Side-chain changes in a minibinder against a clostridial flavodoxin domain-containing protein

The target is a flavodoxin domain-containing protein from Clostridia: MKTIIIYESEHHKNTKKLVDAIKRKYDIETVKVAEACSIDLGNYDVIGLASGIAFGKFYQNLEQFAQKHLPHSKKVFFLYTCGRDSGKYTASISKTASSRQCEILGSYGCPGFDTYGPFKLVGGISKGHPTQDEIDGAVRFYETHILH

The starting minibinder has 66 residues: QSFENLEEKNLSELLDAFYGLSRKYGVEGSDTFEEAKEIVEKRKDKDPEVAMLVIREYLRTLKAEQ

Folding the sequences together gives this model.
């Protein structure tokens, strides 16, 4: 089984912390979305999409990457970091995956320290997140939903 | 309401743009809107210049994520 995670992470590396924790334990490939266009995603069995959240969805550059490059009939999963925990942040990216008949294996999200846009002006939101327990949760999610 | 001339708008005009453009782009109720609204409403009476800066950055971010 060959897994790649395509990710976008802001300055505090919240989403990257989750991705890196999985990579430290399992032999997977990870690539920043800006560097992912040259990769043939057809070569992978499982594709992870990982991003922070803005305006209720994954960052626009990751959303656009999936719209342009996500192959048909792949197994996919989602990772995200967010401010408020609402549990509805994957609706847009899931629609893209489903439109390509991808099998969605699951999603995992947790809070992350966010200084994107206006939040930099007040010292950020969700300071202290993700915690180590939340980072470990991403590894357990991968084990239970992708590895079984 | 317009993303233009944000530095020239006063607090009242920026508040109108904040709510008007958020409604226009369907992002009222989103995480980013609700967090920004909380900051803006908390600050607008005692720290109006901070509220204005937050609204401007919010609107630039909203535009960039379209």
């Amino acid at each position: 089984m060959k897994t790649i995670i395509i990710y976008e992470s802001e300055h505090h590396k919240n989403t990257k912390k989750l991705v890196d924790a999985i990579k430290r334990k399992y032999d997977i490939e990870t690539v920043k979305v800006a560097e992912a266009c040259s990769i043939d995603l057809g070569n992978y069995d499982v594709i992870g999409l990982a991003s922070g959240i803005a305006f209720g969805k994954f960052y626009q550059n990751l959303e656009q990457f999936a719209q342009k490059h996500l192959p048909h009939s792949k197994k996919v999963f989602f990772l995200y970091t967010c401010g408020r925990d609402s549990g509805k942040y994957t609706a847009s990216i899931s629609k893209t995956a489903s439109s390509r008949q991808c099998e969605i294996l699951g999603s995992y999200g947790c809070p992350g320290f966010d200084t994107y846009g206006p939040f930099k002006l007040v010292g950020g939101i969700s300071k202290g997140h993700p915690t180590q327990d939340e980072i470990d949760g991403a590894v357990r999610f991968y084990e239970t939903h992708i590895l079984h | 309401q317009s993303f233009e001339n944000l530095e020239e708008k006063n607090l009242s005009e920026l508040l109108d743009a904040f709510y008007g453009l958020s409604r226009k782009y369907g992002v009222e109720g989103s995480d980013t809107f609700e967090e920004a609204k909380e900051i803006v409403e908390k600050r607008k009476d005692k720290d109006p210049e901070v509220a204005m800066l937050v609204i401007r950055e919010y609107l630039r971010t909203l535009k960039a994520e379209q």

All structures and binding effects here are computed rather than measured, and they may be mistaken.

1. A36T+E65H ranks far better than the starting design and becomes the baseline. In binder helix 3, E65 lies against target F55 and hydrogen bonds to target Y116. Histidine keeps the F55 contact and trades that bond for target Q60, which it touches and bonds to through its own backbone. In helix 2, A36 grazes target F119, and threonine grazes P118 as well. Elsewhere, binder E35 gains a bond to the backbone of target R84, while binder T32 leaves F119. The Q60 interaction may help, but neither change can be credited alone.

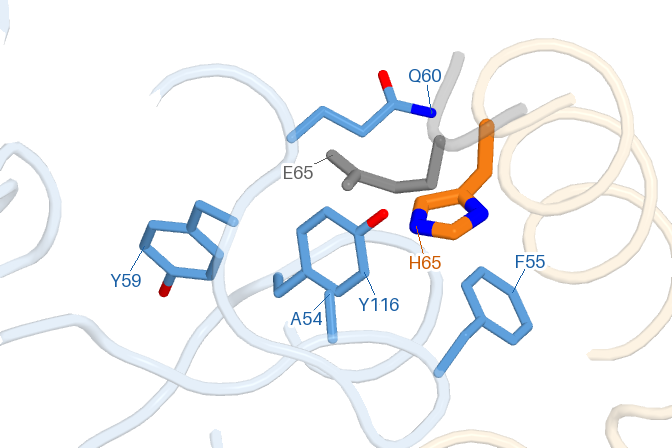
E65H beside target F55, Q60 and Y116, with the old side chain in gray, the new one in orange and target residues in blue. In every panel, a dashed line is a polar contact in that particular model; a bond that most other predictions lack is treated as absent in the text.

2. L62M underperforms the baseline in silico, so leucine stays. Both side chains rest on target F55 from helix 3, but with methionine, binder T61 loses contact with target G117 and the backbone of binder H65 loses its bond to target Q60. The longer, more flexible chain may alter how this end of the helix sits.

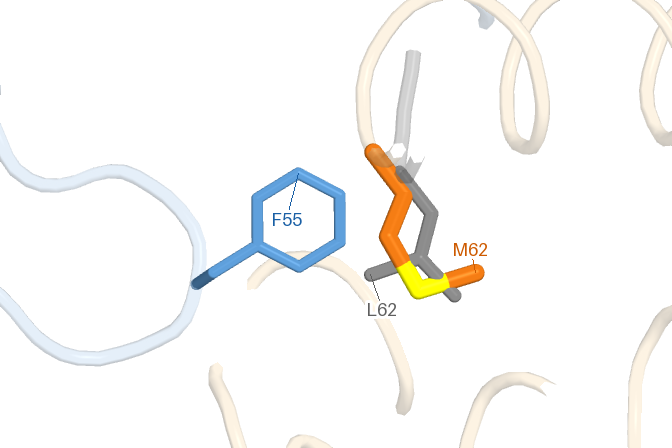
L62M next to target F55.

3. T32V leaves predicted affinity about the same and is not kept. In helix 2, threonine hydrogen bonds to the backbone of target F55 and touches F55 and Y116. Valine has a methyl in place of the hydroxyl, so the bond goes, while the contacts widen to include target A54 and F119. The added nonpolar contact plausibly offsets the lost bond.

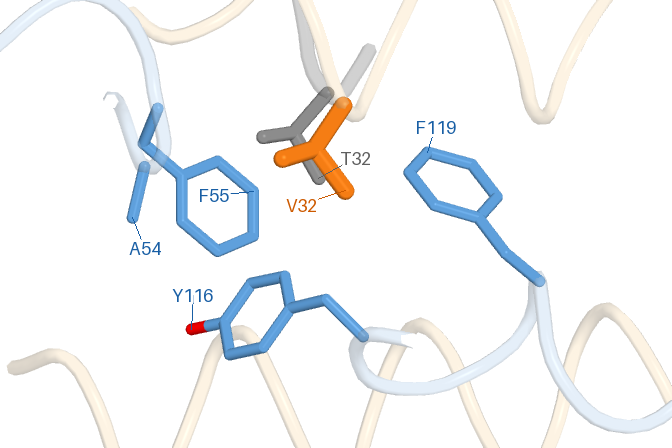
T32V among target A54, F55, Y116 and F119.

4. D31H+L53Y is far less likely to bind, by the model, and the baseline stands. Binder D31, in helix 2, hydrogen bonds to the backbone of target F55 and G56 and lies against target I53 and Y89. Binder L53, in helix 3, only brushes target L121. The mutant cannot be placed reliably on the target, so its contacts are unknown. Replacing the well-connected aspartate with a ring is the likelier cause, though the tyrosine may contribute.

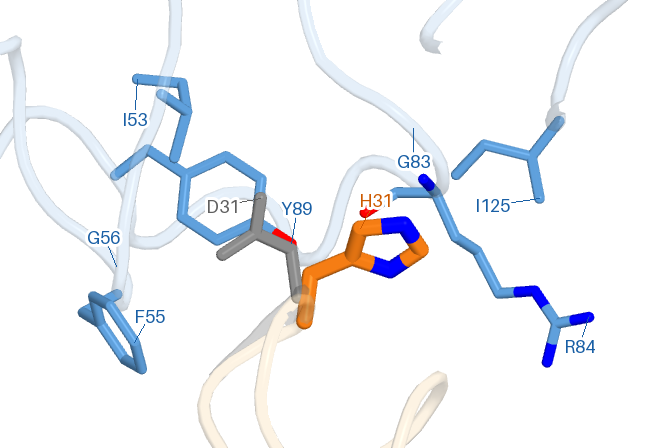
D31H with target I53, F55, G56, R84 and Y89.

5. E35V+Y58L outperforms the baseline in silico, and both changes are carried forward. In helix 2, E35 forms a salt bridge with target R84 and bonds to its backbone. Valine gives up both interactions but still touches target R84, F119 and I125. In helix 3, leucine meets target F55 and P118 just as tyrosine does. Compact aliphatic side chains may suit these largely nonpolar surfaces, and a partly buried glutamate pays a price for shedding water. The share of each change is unknown.

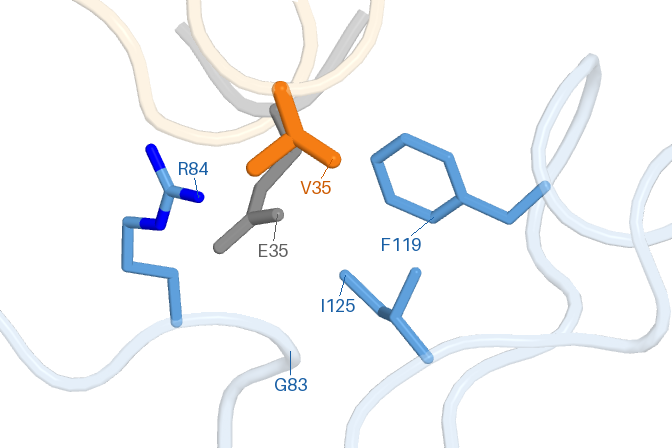
E35V near target R84, F119 and I125.

6. The predicted effect of V54L is neutral, and valine remains. From helix 3, binder V54 touches target L121, while the longer leucine also reaches target P118 and V122. Touching more of a hydrophobic patch does not necessarily improve a design.

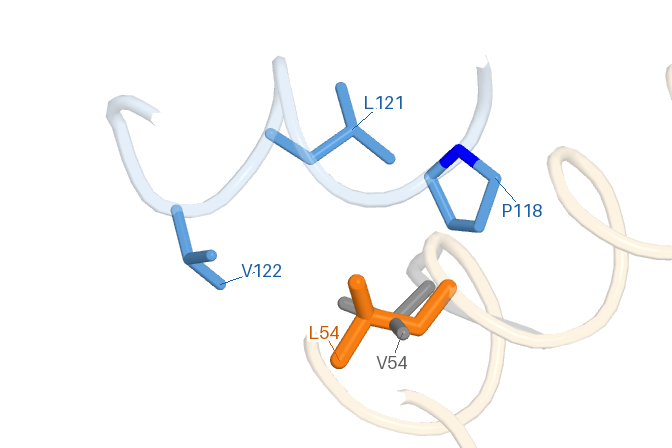
V54L facing target P118, L121 and V122.

7. With D31V+V35D, predicted affinity decreases sharply, and neither change is kept. In this baseline, binder D31 bonds to the backbone of target G56 and touches target Y89, close to the like charge of target D114. Binder V35 rests on target R84, F119 and I125. No dependable complex emerges for the mutant. These helix 2 changes remove a carboxylate from a hydrogen-bonding site and put one beside hydrophobic residues, and either could be costly.

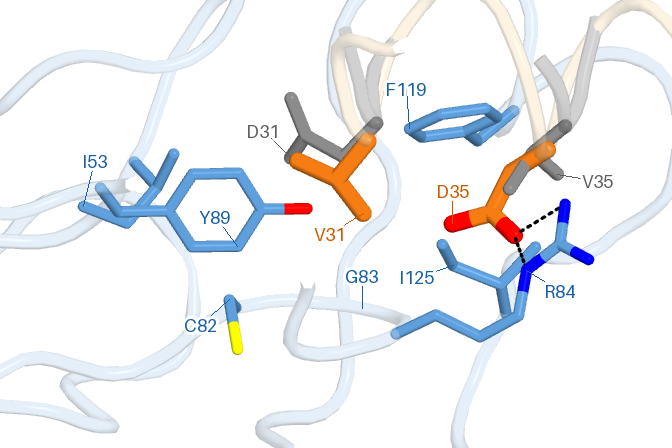
D31V+V35D with target R84, Y89, F119 and I125.

8. V50L ranks better and joins the baseline. Valine at this helix 3 position has no consistent contact with the target, whereas leucine just reaches target L121. So light a touch hardly explains the gain. Leucine favors helices more than the beta-branched valine does, so the benefit may arise partly within the binder.

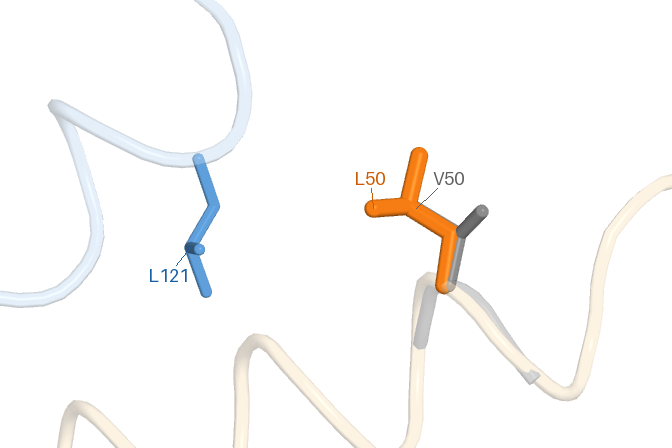
V50L near target L121.

9. E57L+L58W underperforms by a wide margin in silico and is set aside. In helix 3, binder E57 lies along target G117, P118, K120 and L121 and forms a salt bridge with K120, while binder L58 meets target F55 and P118. The model finds no trustworthy arrangement for the mutant. Leucine cannot pair with a lysine's charge, and tryptophan may be too large for its site, but the two effects cannot be separated.

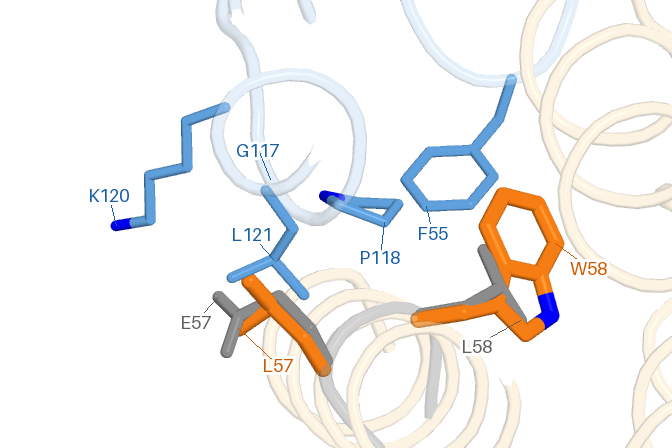
E57L+L58W alongside target F55, P118, K120 and L121.

10. For T32Y+E57N the predicted effect is strongly negative, leaving the baseline as it is. Binder T32 bonds to the backbone of target F55 and touches target Y116, and binder E57 pairs with target K120. The mutant's placement is too uncertain to give new contacts. Tyrosine could crowd the site that threonine occupies, and the shorter, neutral asparagine cannot form a salt bridge.

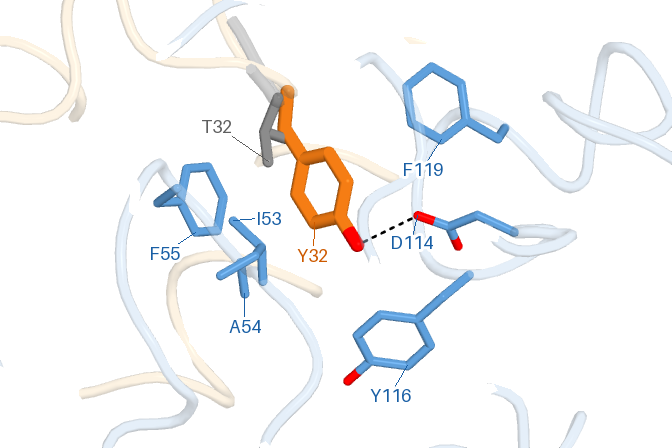
T32Y amid target A54, F55, Y116 and F119.

11. T32E ranks about level with the baseline, which keeps threonine. Glutamate retains the bond to the backbone of target F55 and the contacts with F55 and Y116, and it adds target A54 and F119. Its neighbor, binder D31, leaves target F55, G56 and Y89 and bonds instead to the backbone of target G83 and R84. The aspartate thus appears able to change partners with no net cost in this setting.

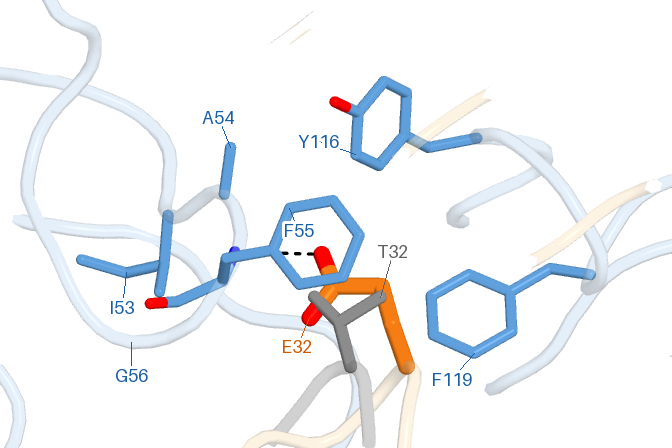
T32E with target A54, F55, G56, Y116 and F119.

12. V27Y makes the design much less likely to bind, by the model, and is dropped. Position 27 lies in the binder loop before helix 2, and both valine and tyrosine touch target F55. The contacts do not explain the loss. One possibility is that a large ring fits poorly where several binder side chains already gather around F55.

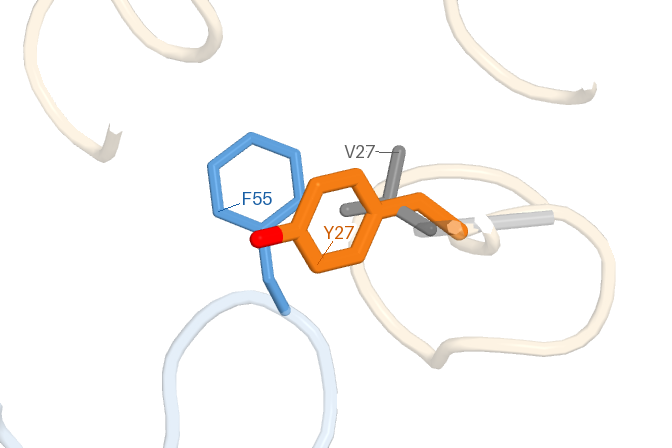
V27Y beside target F55.

13. Predicted affinity decreases with V27M, so the loop keeps its valine. Methionine also preserves the contact with target F55, and its penalty is smaller than that of tyrosine. The two results suggest a preference for a short, branched side chain, whether for fit or for the shape of the loop.

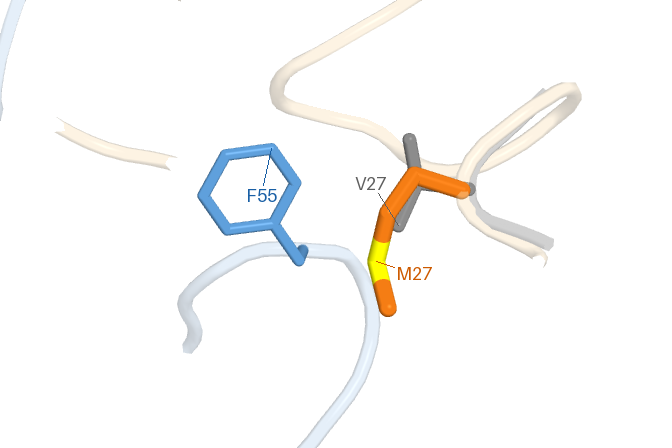
V27M beside target F55.

14. D31E ranks far worse and is not adopted. Aspartate bonds to the backbone of target F55 and G56. Glutamate, one methylene longer, still touches target Y89 but bonds to the backbone of target G83 and R84, near the negative charge of target D114. Binder V35 also loses target R84, and binder H65 loses its bond and contact with target Q60. A similar switch of backbone partners is tolerated in mutant 11, so the extra length and the wider losses may matter more than the switch itself.

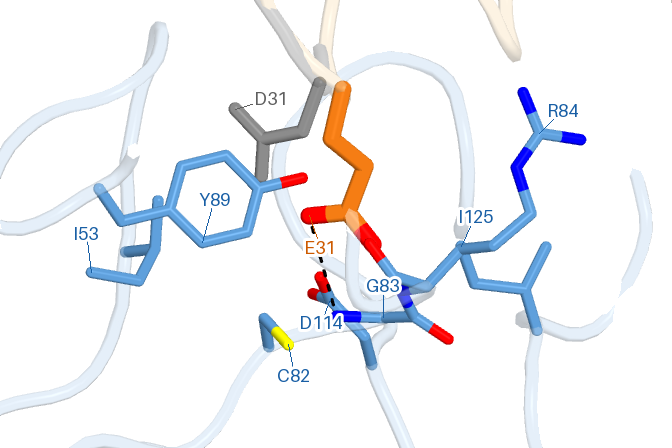
D31E among target C82, G83, R84, Y89 and D114.

15. R43Y performs about as well as the baseline in silico, and arginine is retained. Either side chain only skims target V122 from helix 2. Binder H65 no longer rests against target Q60, with no evident penalty. Position 43 seems to be at the rim, where even this large change in chemistry matters little.

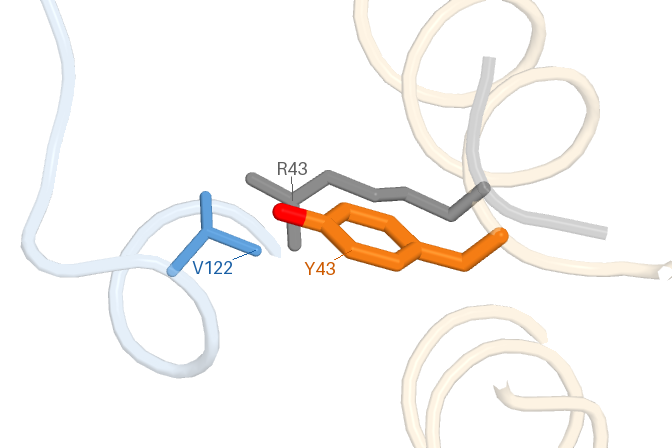
R43Y near target V122.

16. S30D+E57M has a large negative predicted effect and is discarded. In the binder loop, aspartate touches target F55 as serine does. Methionine keeps the contacts of E57 with target G117, P118, K120 and L121 but lacks the salt bridge, and binder D31 loses its bond to the F55 backbone. Mutants 9 and 10 also replace E57 and fare badly, which suggests that its charge matters, although each of the three carries a second change.

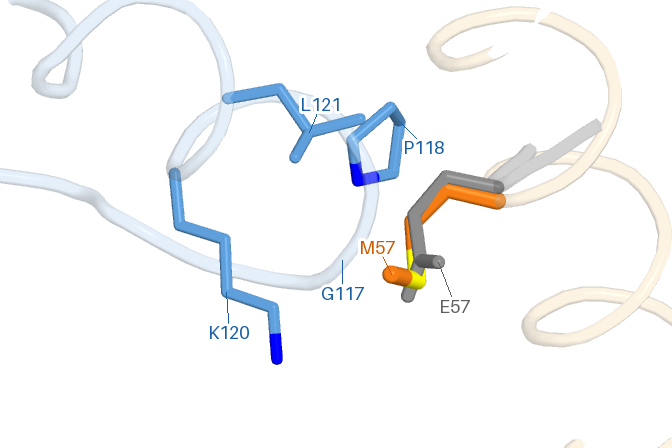
E57M along target G117, P118, K120 and L121.

17. D31E+I39Y greatly decreases predicted affinity, and the baseline holds. Glutamate again exchanges the backbone of target F55 and G56 for that of G83 and R84, close to target D114, and here it loses target Y89. At position 39 in helix 2, tyrosine touches target V122 as isoleucine does. Binder T32, T36 and L58 lose contact with target Y116, P118 and F55, respectively. D31E alone produces a large loss, so this mutant says little about I39Y.

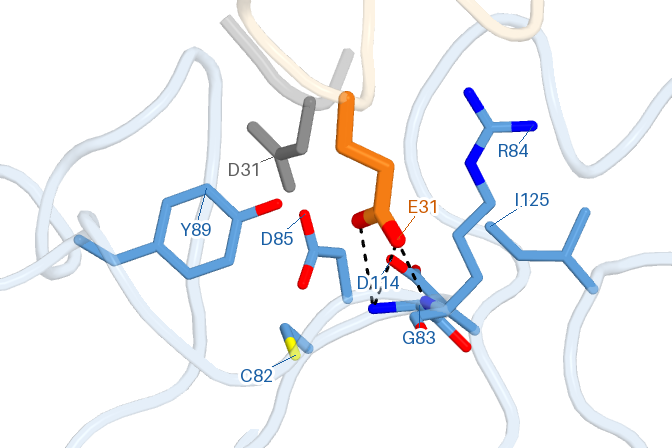
D31E with target G83, R84, Y89 and D114.

18. By the model, V27F+T32V is far less likely to bind, and it is not carried forward. Phenylalanine keeps the loop's contact with target F55. Valine at 32 loses the F55 backbone bond and exchanges target Y116 for P118 and F119, while binder D31 moves from target F55, G56 and Y89 to G83 and R84. T32V is neutral on an earlier baseline and V27Y is very costly alone, so the ring at 27 is the more probable cause.

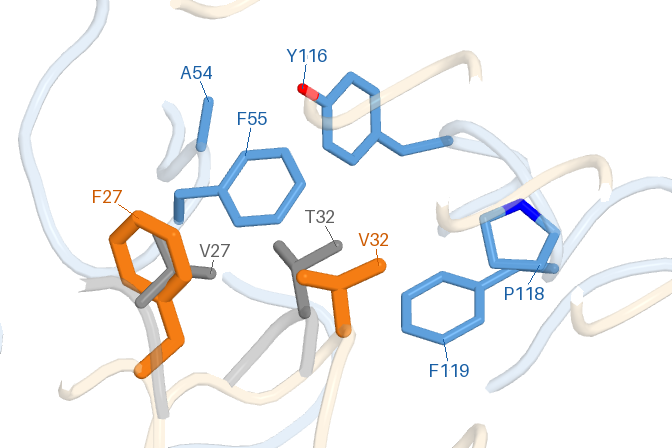
V27F+T32V with target F55, Y116, P118 and F119.

19. D31V ranks far worse than the baseline, so aspartate stays. Valine touches target R84 and Y89, but its side chain cannot make the aspartate's hydrogen bonds to the backbone of target F55 and G56. Binder H65 also loses its bond and contact with target Q60. Together with D31E, this suggests that position 31 needs both a hydrogen-bonding group and a short reach.

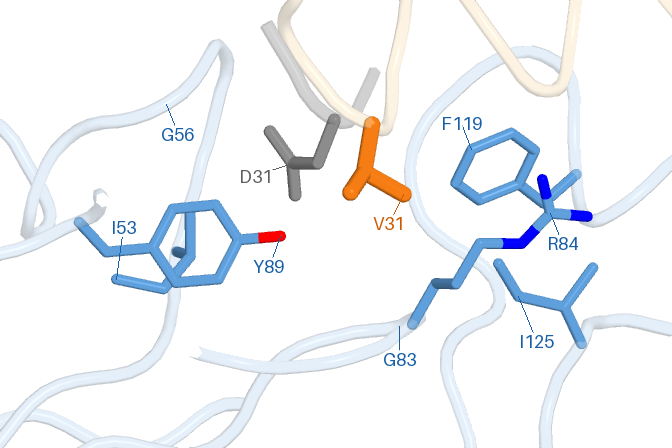
D31V among target I53, G56, R84 and Y89.

The best design overall is mutant 8, which carries E35V+A36T+V50L+Y58L+E65H. It ranks far better than the start, and its interface is predicted with confidence.

Its sequence is: QSFENLEEKNLSELLDAFYGLSRKYGVEGSDTFEVTKEIVEKRKDKDPELAMLVIRELLRTLKAHQ

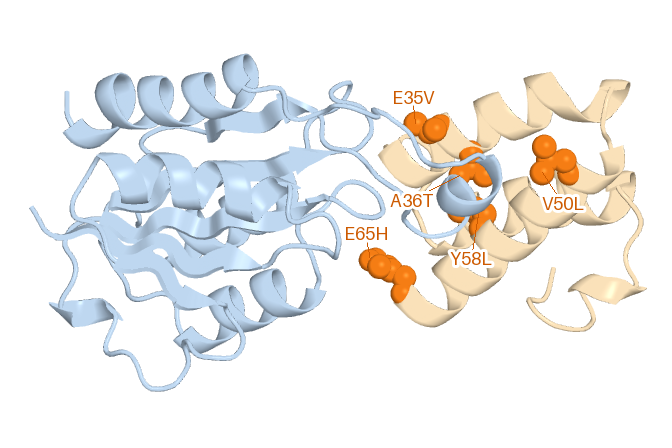
The whole final complex, with the target in pale blue, the binder in pale orange and the side chains that differ from the start as orange spheres.

The predictions favor a binder that surrounds target F55 with small and medium side chains: V27 and S30 from the loop, T32 from helix 2, and L58, T61, L62 and H65 from helix 3. Valine is preferred to methionine or an aromatic ring at 27, and leucine to methionine at 62. Position 32 is more tolerant, accepting valine or glutamate without gain. Binder H65 also reaches target Q60, although its benefit is seen only together with T36.

Along the target's hydrophobic stretch of P118, F119, L121, V122 and I125, the favored binder residues are mostly aliphatic: V35, T36, I39, V54 and L58, with L50 at the edge. V35 and L58 are supported as a pair, and L50 on its own. Extra reach at binder position 54 or a ring at 43 brings no predicted gain.

Among the polar contacts, the predictions most clearly favor aspartate at binder position 31, bonded to the backbone of target F55 and G56. They also favor keeping binder E57 opposite target K120, on the evidence of double mutants only. Binder E38 forms a salt bridge with target R84, but its contribution is untested. By the model, the changes to avoid are lengthening D31 or making it nonpolar, enlarging V27, putting methionine at 62 and, less certainly, removing the charge at 57.